# A Helical Minibinder on the Strands of an MSP Domain

The surface covered here lies mostly on β-strands. Its middle is greasy, with I9, I95 and F93, and basic residues surround it: R71, K75, R91 and R97. K38 and E98 sit in nearby loops. The target is an MSP domain-containing protein from a Desulfobacteraceae bacterium.

Target sequence: MNPKVARLIGQAGDTIETDITITPPAINKFDITSVEAKDGAHIRFKMGEKVKSDPQRFILHISNLKPDPGRYFDKITLTTTSTLSPEISIRVFGIIREK

The binder is a 94-residue helical minibinder.

Starting binder sequence: SDEEFRELLIRVYGIKDEDELDRKELNFLYHFEILKFVANGEKVREKEVREAKEYLKKFLSNNADEIKKMLEEYGDGPLARLIAFAYALIRLVN

This is the structural model for those sequences.
Amino acid sequence: MNPKVARLIGQAGDTIETDITITPPAINKFDITSVEAKDGAHIRFKMGEKVKSDPQRFILHISNLKPDPGRYFDKITLTTTSTLSPEISIRVFGIIREK
Amino acid sequence: SDEEFRELLIRVYGIKDEDELDRKELNFLYHFEILKFVANGEKVREKEVREAKEYLKKFLSNNADEIKKMLEEYGDGPLARLIAFAYALIRLVN
Repeated sequence: MNPKVARLIGQAGDTIETDITITPPAINKFDITSVEAKDGAHIRFKMGEKVKSDPQRFILHISNLKPDPGRYFDKITLTTTSTLSPEISIRVFGIIREK
Repeated sequence: SDEEFRELLIRVYGIKDEDELDRKELNFLYHFEILKFVANGEKVREKEVREAKEYLKKFLSNNADEIKKMLEEYGDGPLARLIAFAYALIRLVN
């Protein structure tokens, strides 16, 4: 819950991106079946391709789309095949300042 | 960690809703990051610097009793370091 935080901090007009790594525990391996944002207005996100040397790891790429200064909050929900962890939430804080 | 600071926010605002907690955390983080930018030599409009400084000063003064109580409870840790950092930023950025 709390340790899954994405911060998109920078200047308006700059490329502002961050990555979140999700590693299923060995005793509870799972796949991610969907990725959705609560709002989605200011972020773009995409699951990275799995690396064959570490197929258990998922990387979520998150990018800021807000063109002007300001701040926003969003939440990305990952739906999984796990009965123990059916959803994973990632809080997203955007802090975009003037150039 | 974020958990201690979020617990402080719950206590000082009487928060019962996770969305309200997230908004309060964002408000603090926004102003905190403005002062960090200035401390690192980045240019920021004077109005935004003044607002961030005022926000952090008011937050610390308005919640001084609860902060003291939680620092006694949690000891030296992430919250203590965050609070010390906030005070340092307020003094550094004039």

Helix 2 of the binder does most of the touching. Its L26, L29, Y30, E33 and F37 lie over the greasy middle, while D19, D22 and E25 pair with target bases. D2 and R6 on helix 1 reach R91, and the loop after helix 2 meets R97 and E98. Structures and binding changes alike are a computer model's predictions; nothing here was observed in an experiment.

## The isoleucine patch and the end of helix 2

Is F37R, made together with E48Y, a neutral change as far as binding goes? Binder F37, late in helix 2, packs against the target's I9 and R97; E48, on helix 3, has no steady partner. No, the pair is predicted to be detrimental, and the best design so far stays as it is. The model offers no dependable placement for the new side chains. A likely reason is that R37 brings positive charge towards R97, though E48Y may share the blame.

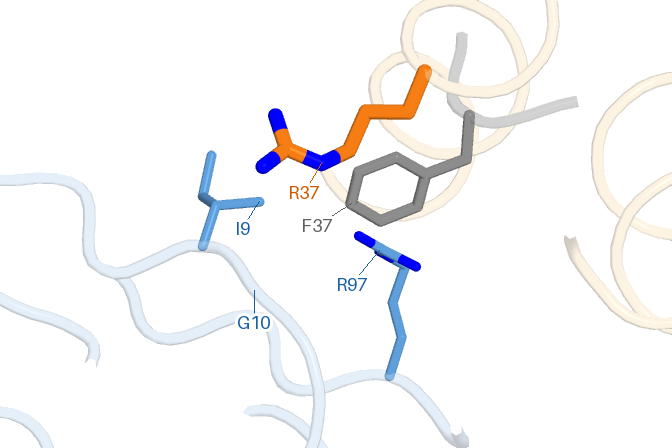
Binder F37->R with the target's I9, G10 and R97; the old side chain is gray, the new one orange and the target's residues blue. Each close-up shows one of several predicted models, with close polar atoms joined by dashes; the text counts only contacts that most of the models share.

Does the variant carrying D2Y and E33R gain or lose affinity compared with the best design so far? D2, on helix 1, forms a salt bridge with target R91, and E33, on helix 2, packs on I9 and I95. It is predicted to lose affinity, so neither substitution is kept. The new contacts can't be read with confidence. Losing D2's charge pairing is a plausible cost, as is setting a charged arginine against two isoleucines; the trial can't separate them.

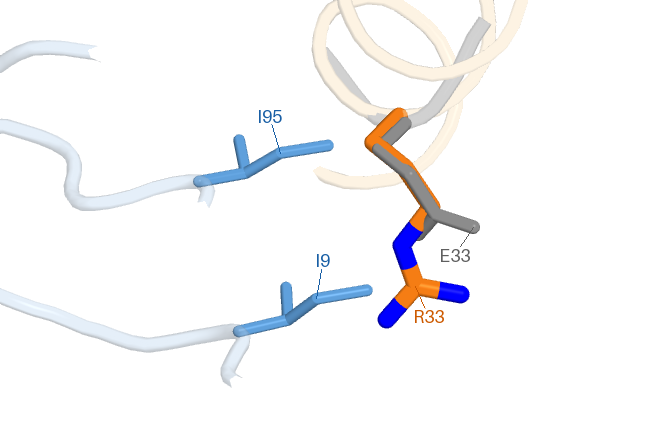
Binder E33->R beside the target's I9 and I95.

If E33Q and E48R were made together, would the binder lose its grip? E33 still rests on I9 and I95, and E48 still has no steady partner. No, its grip is predicted to tighten, and both substitutions are carried forward. Q33 keeps both isoleucine contacts, while R48 gains a salt bridge with target E98. Nearby, L26 trades F73 for R71, and D22 loses its salt bridge with K75. Probably an uncharged side chain suits the isoleucines better and R48 adds a charge pair, but their shares are unknown.

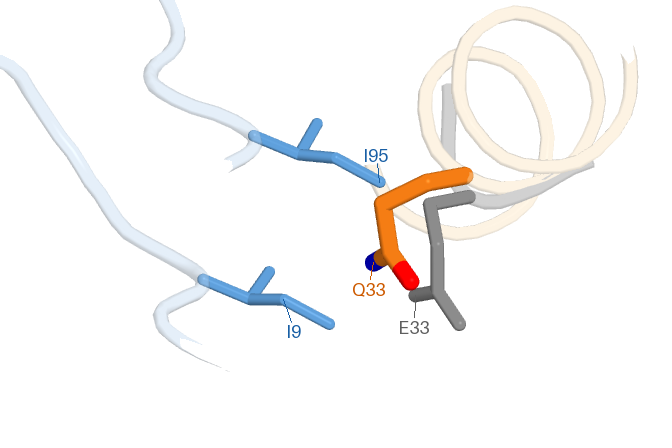
Binder E33->Q beside the target's I9 and I95.

Should F37W, made alone, be considered a downgrade from the best design so far? F37 touches I9 and R97. No, it is a predicted upgrade, and W37 is carried forward. The tryptophan keeps both contacts and adds G10 and I95. Since this is the only substitution, the gain belongs to it, most likely because the larger aromatic side chain covers more of the greasy surface.

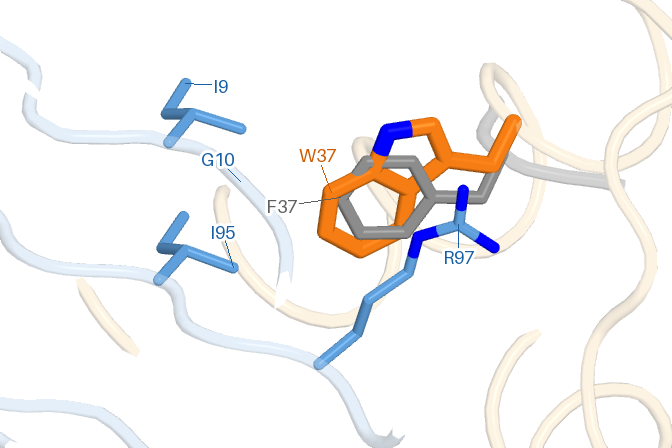
Binder F37->W with the target's I9, G10, I95 and R97.

## The R91 and F93 side

Is the trio R6Q, E25D and Y30R likely to strengthen binding? R6 lies along target R91 despite their like charges. E25 pairs with R91 and packs on F93, and Y30 packs on R71 and I95. No, binding is predicted to be much weaker, and the trio is dropped. With no trustworthy pose, the new contacts stay unknown. Y30R probably hurts by placing positive charge near R71, but three substitutions at once leave the blame shared.

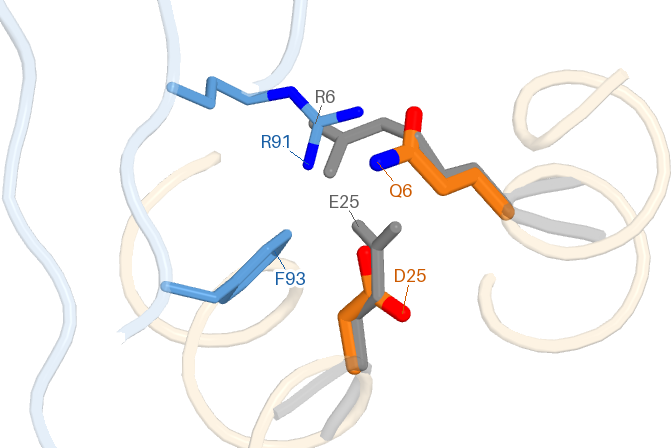
Binder R6->Q and E25->D near the target's R91 and F93, with the variant laid onto the earlier design's pose.

Would E25R, L29M and K43E together be neutral for binding? E25 holds R91 and F93, L29 packs on F93, and the backbone of K43, in the loop, hydrogen-bonds to R97. No, they are strongly detrimental by prediction, and the best design so far is unchanged. Again the model settles on no clear arrangement. E25R swaps an attraction to R91 for a repulsion, which is a probable contributor, though not an isolated one.

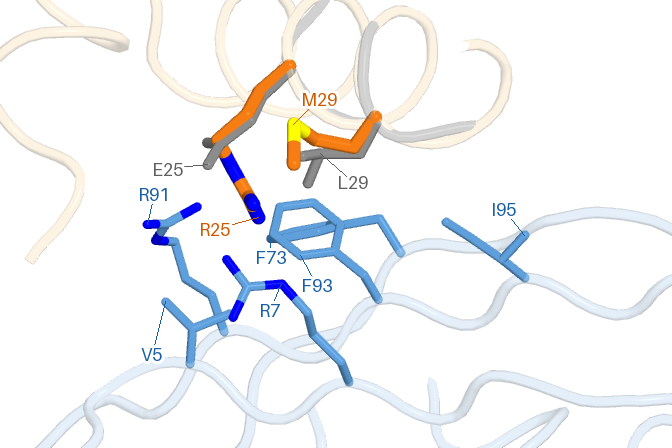
Binder E25->R and L29->M near the target's V5, R7, F73, R91, F93 and I95, with the variant laid onto the earlier design's pose.

Does the L29Q and H31R variant gain or lose affinity? L29 packs on F93, and H31 only grazes R71. It is predicted to lose affinity, and both substitutions are set aside. Q29 gives up F93 for faint contact with R7 and I95, R31 sits near the like-charged R71, and W37 loses G10. Swapping a greasy side chain for a polar one beside F93 is a likely cost, with the new repulsion perhaps adding to it.

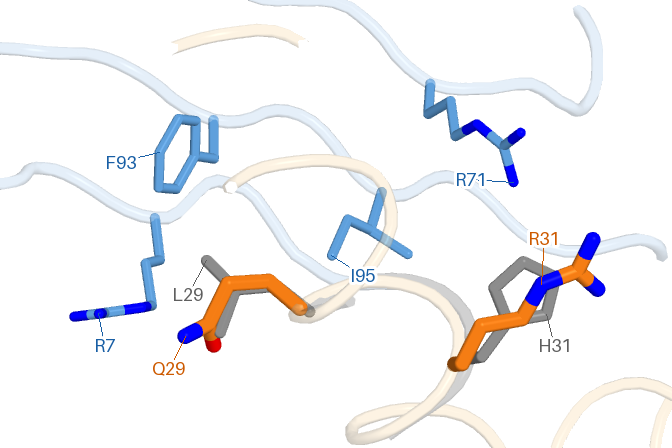
Binder L29->Q and H31->R with the target's R7, R71, F93 and I95.

If R6M were made alone, would the binder lose its grip? R6 packs along R91, an arginine beside an arginine. Yes, its grip is predicted to loosen, so R6 stays. M6 makes only slight contact with R91, even though E18 gains a salt bridge with K75 elsewhere. The lost packing may explain the result; removing the like charge, at least, brings no predicted benefit.

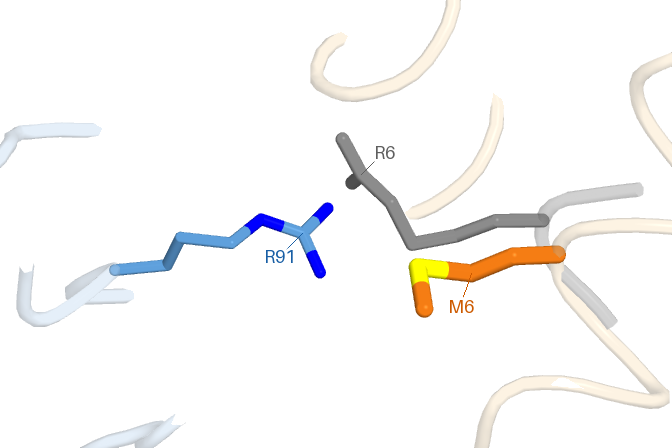
Binder R6->M beside the target's R91.

## The central face of helix 2

Should the variant with L26F, Q33E and W37F be considered a downgrade? L26 packs on R71, Y72, F73 and F93; Q33 covers I9 and I95; W37 covers I9, G10, I95 and R97. Yes, a large one by prediction, and none of the three is kept. F26 and E33 hold the same contacts as before, but F37 loses G10. Also gone are N27's hydrogen bond to R71, the K43 backbone bond to R97 and R48's salt bridge with E98, while D22 regains K75 and packs on R91. The smaller ring at 37 and the returned charge at 33 probably both cost something.

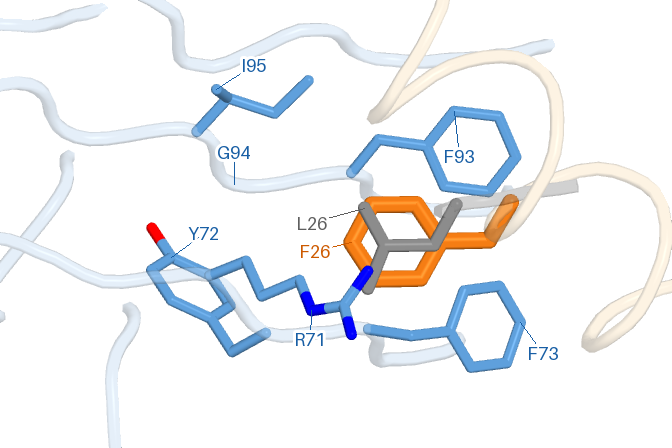
Binder L26->F with the target's R71, Y72, F73, F93, G94 and I95.

Is the combination D19Y, W37F and K43Q likely to strengthen binding? D19 forms a salt bridge with target K38, W37 spans the isoleucine patch, and K43's backbone bonds to R97. No, it probably weakens binding greatly, and the best design so far holds. Y19 packs on F73 instead of pairing with K38, F37 keeps only I9 and R97, and Q43 merely brushes R97. Less aromatic cover and a lost charge pair are the likely costs, in unknown proportion.

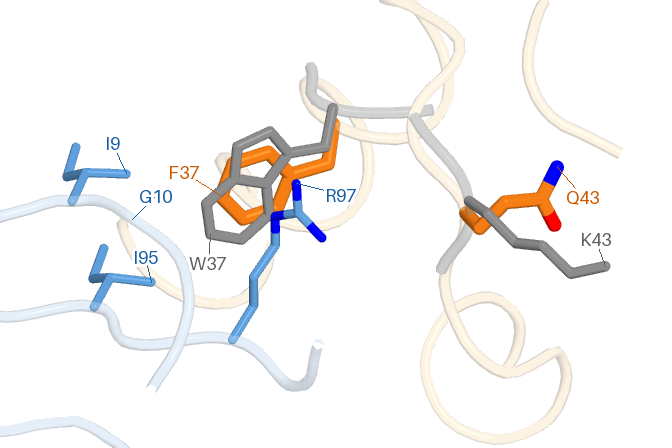
Binder W37->F and K43->Q with the target's I9, G10, I95 and R97.

Are Y30D, Q33E and W37R, made together, neutral for binding? Y30 packs on R71 and I95, Q33 on I9 and I95, and W37 on the wider patch around them. No, they are predicted to be severely detrimental and go no further. No reliable pose emerges. All three put charge where uncharged side chains had covered isoleucine, which probably suits that surface badly.

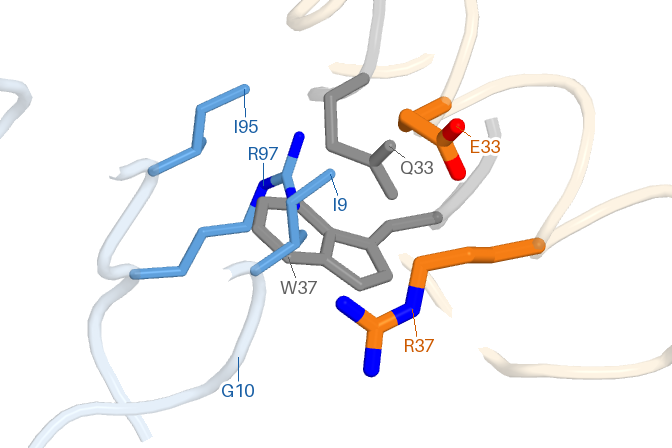
Binder W37->R and Q33->E with the target's I9, G10, I95 and R97.

Does the variant with L26F, A39P and E42K gain or lose affinity? L26 packs on R71, Y72, F73 and F93; A39, near the end of helix 2, has no steady contact; E42, in the loop, forms a salt bridge with R97. It is predicted to lose a great deal, so all three are dropped. The model can't place the new contacts securely. Proline commonly disrupts helices, so A39P is a fair suspect, but not a proven one.

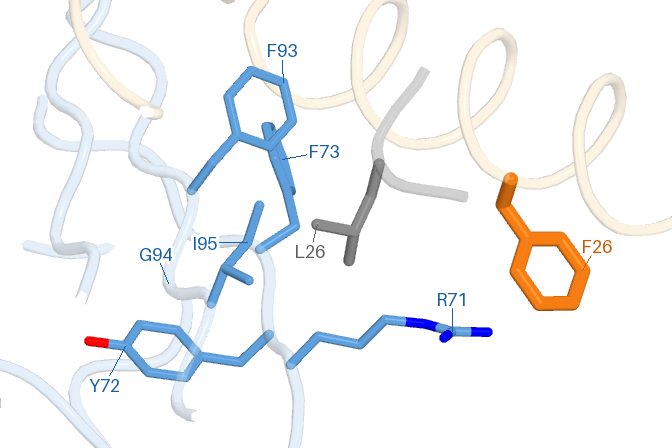
Binder L26->F near the target's R71, Y72, F73, F93, G94 and I95, with the variant laid onto the earlier design's pose.

If Y30I were made alone, would the binder lose its grip? Y30 packs on R71 and I95. Yes, its grip is predicted to loosen greatly, and the tyrosine stays. I30 still reaches both residues, and E3 picks up the target's P3. However, L26 and N27 both lose R71, and W37 loses G10. Isoleucine lacks tyrosine's aromatic ring and hydroxyl, and the neighbouring contacts seem to depend on that larger side chain.

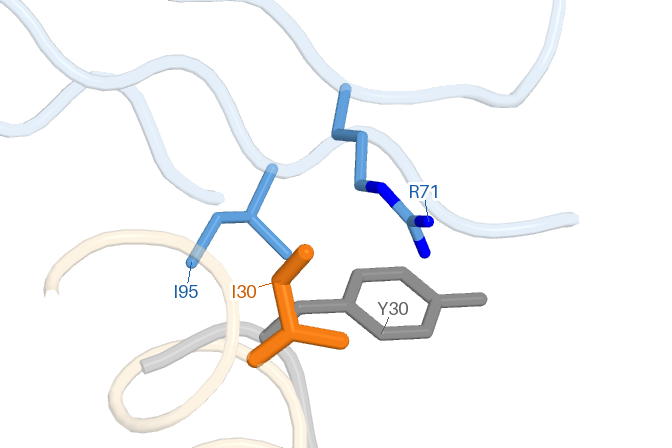
Binder Y30->I with the target's R71 and I95.

## Charges along the rim, and a site behind it

Should the R6S and E25A variant be considered a downgrade? R6 packs along R91, while E25 pairs with R91 and packs on F93. Yes, a large one by prediction, and both originals remain. S6 has no steady contact, and A25 keeps F93 but cannot pair with R91. D2's salt bridge with R91 also disappears, though E18 gains K75. The weakened hold on R91 is the likely reason.

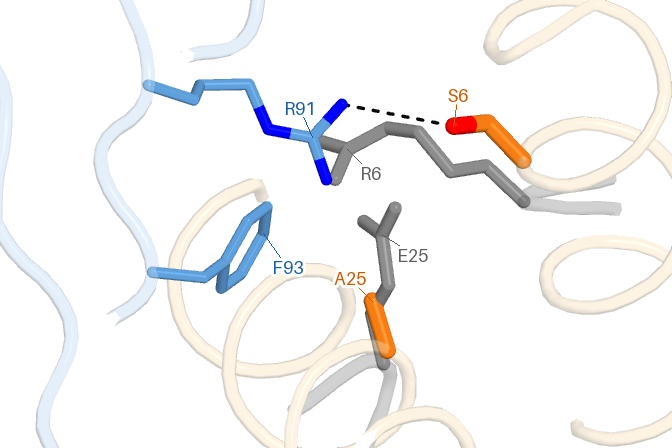
Binder E25->A and R6->S with the target's R91 and F93.

Is the set E25K, Q33F and V44G likely to strengthen binding? E25 holds R91 and F93, Q33 covers I9 and I95, and V44, in the loop, grazes R97. No, it probably weakens binding severely, and the set is discarded. The new contacts remain uncertain. K25 would face R91 with like charge, a probable penalty; whether F33 helps or harms by itself can't be told.

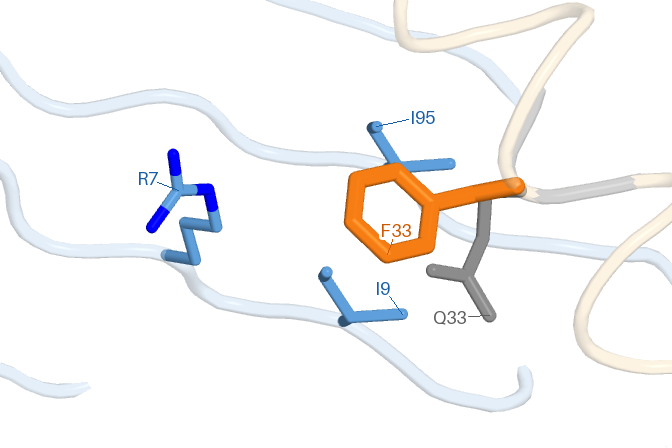
Binder Q33->F near the target's R7, I9 and I95, with the variant laid onto the earlier design's pose.

Is L92A neutral as far as binding goes? L92 sits on helix 4, with no steady target contact. Yes, it is predicted to be neutral, and the best design so far keeps L92. A92 touches nothing on the target either, so the shorter side chain probably matters little because it lies away from the interface.

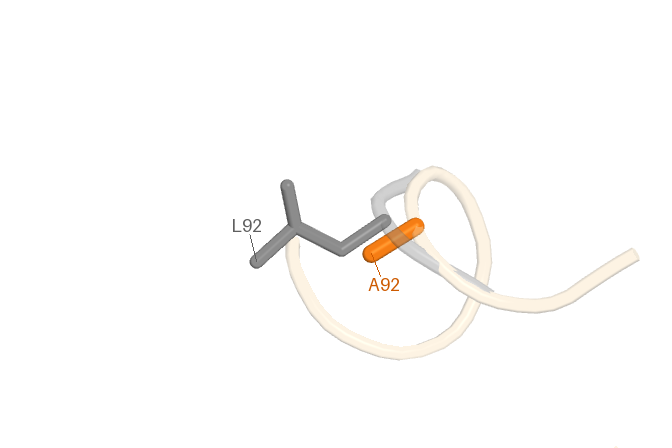
Binder L92->A, with no target residue close enough to be drawn.

Does R45D gain or lose affinity? R45, in the loop, packs on target E98 and forms a salt bridge with it. Neither; affinity is predicted to be conserved, and R45 remains. D45 only skims E98. Losing a charge pair might be expected to cost more, and the contacts don't settle why it doesn't; perhaps R48, still paired with E98, compensates.

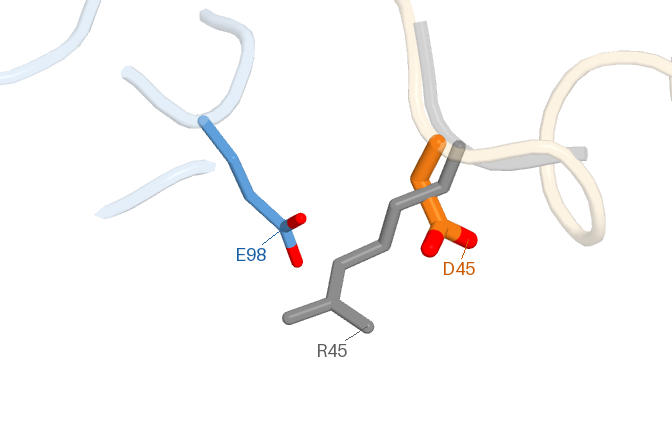
Binder R45->D beside the target's E98.

If N27D, A39V and E42K were made together, would the binder lose its grip? N27, on helix 2, hydrogen-bonds to R71; A39 has no steady contact; E42 packs on R97 and pairs with it. No, its grip is predicted to tighten, and all three are carried forward. D27 forms a salt bridge with R71. V39 still touches nothing, K42 packs on R97 despite like charge, and K43's backbone bond to R97 is lost. The new charge pair at 27 is the likeliest source of the gain, though no trial isolates it.

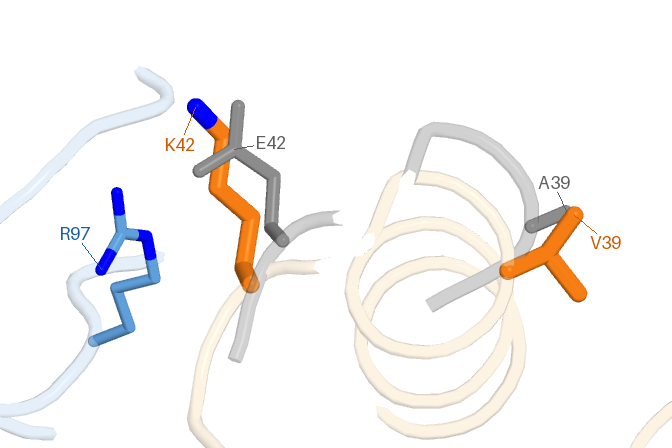
Binder E42->K and A39->V near the target's R97.

## The finished interface

This last variant is the overall best, predicted to bind far better than the starting design. It carries D27, Q33, W37, V39, K42 and R48.

Final binder sequence: SDEEFRELLIRVYGIKDEDELDRKELDFLYHFQILKWVVNGKKVREKRVREAKEYLKKFLSNNADEIKKMLEEYGDGPLARLIAFAYALIRLVN

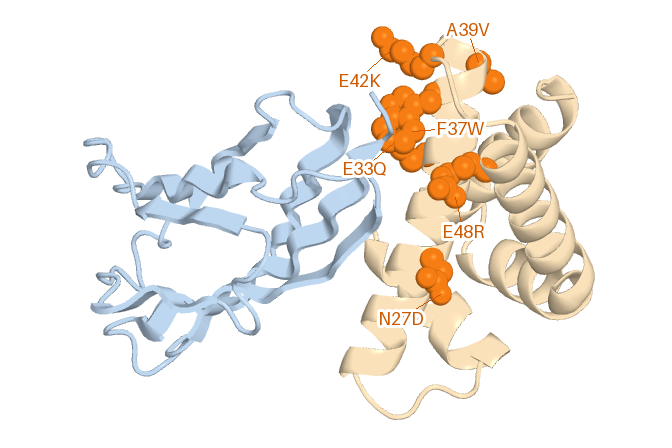
The whole final complex, with the target pale blue, the binder pale orange and the side chains that differ from the start shown as orange spheres.

## What this target wants from a binder

The predictions favor a helix that lays uncharged cover over I9 and I95. Position 37 wants a large aromatic: tryptophan beats phenylalanine in a direct comparison, and arginine appears only in losing combinations. Position 30 wants tyrosine; isoleucine alone is much worse. Glutamine looks best at 33, though its gain arrived alongside R48. Leucine is the safer choice at 26 and 29, where the alternatives failed only in company.

Around that center, acids suit the target's bases: D2 and E25 for R91, D19 for K38, and probably D27 for R71. Avoid lysine or arginine at 25. Like charge is not always harmful, however: R6 packs along R91 and outperforms methionine there. K42 also sits near R97 in the final design, but its own effect is unclear, since it appears in both a losing and a winning combination.

At the E98 end, R48 offers a useful charge pair, while position 45 tolerates even aspartate. L92, away from the interface, can be trimmed to alanine with little predicted effect on binding.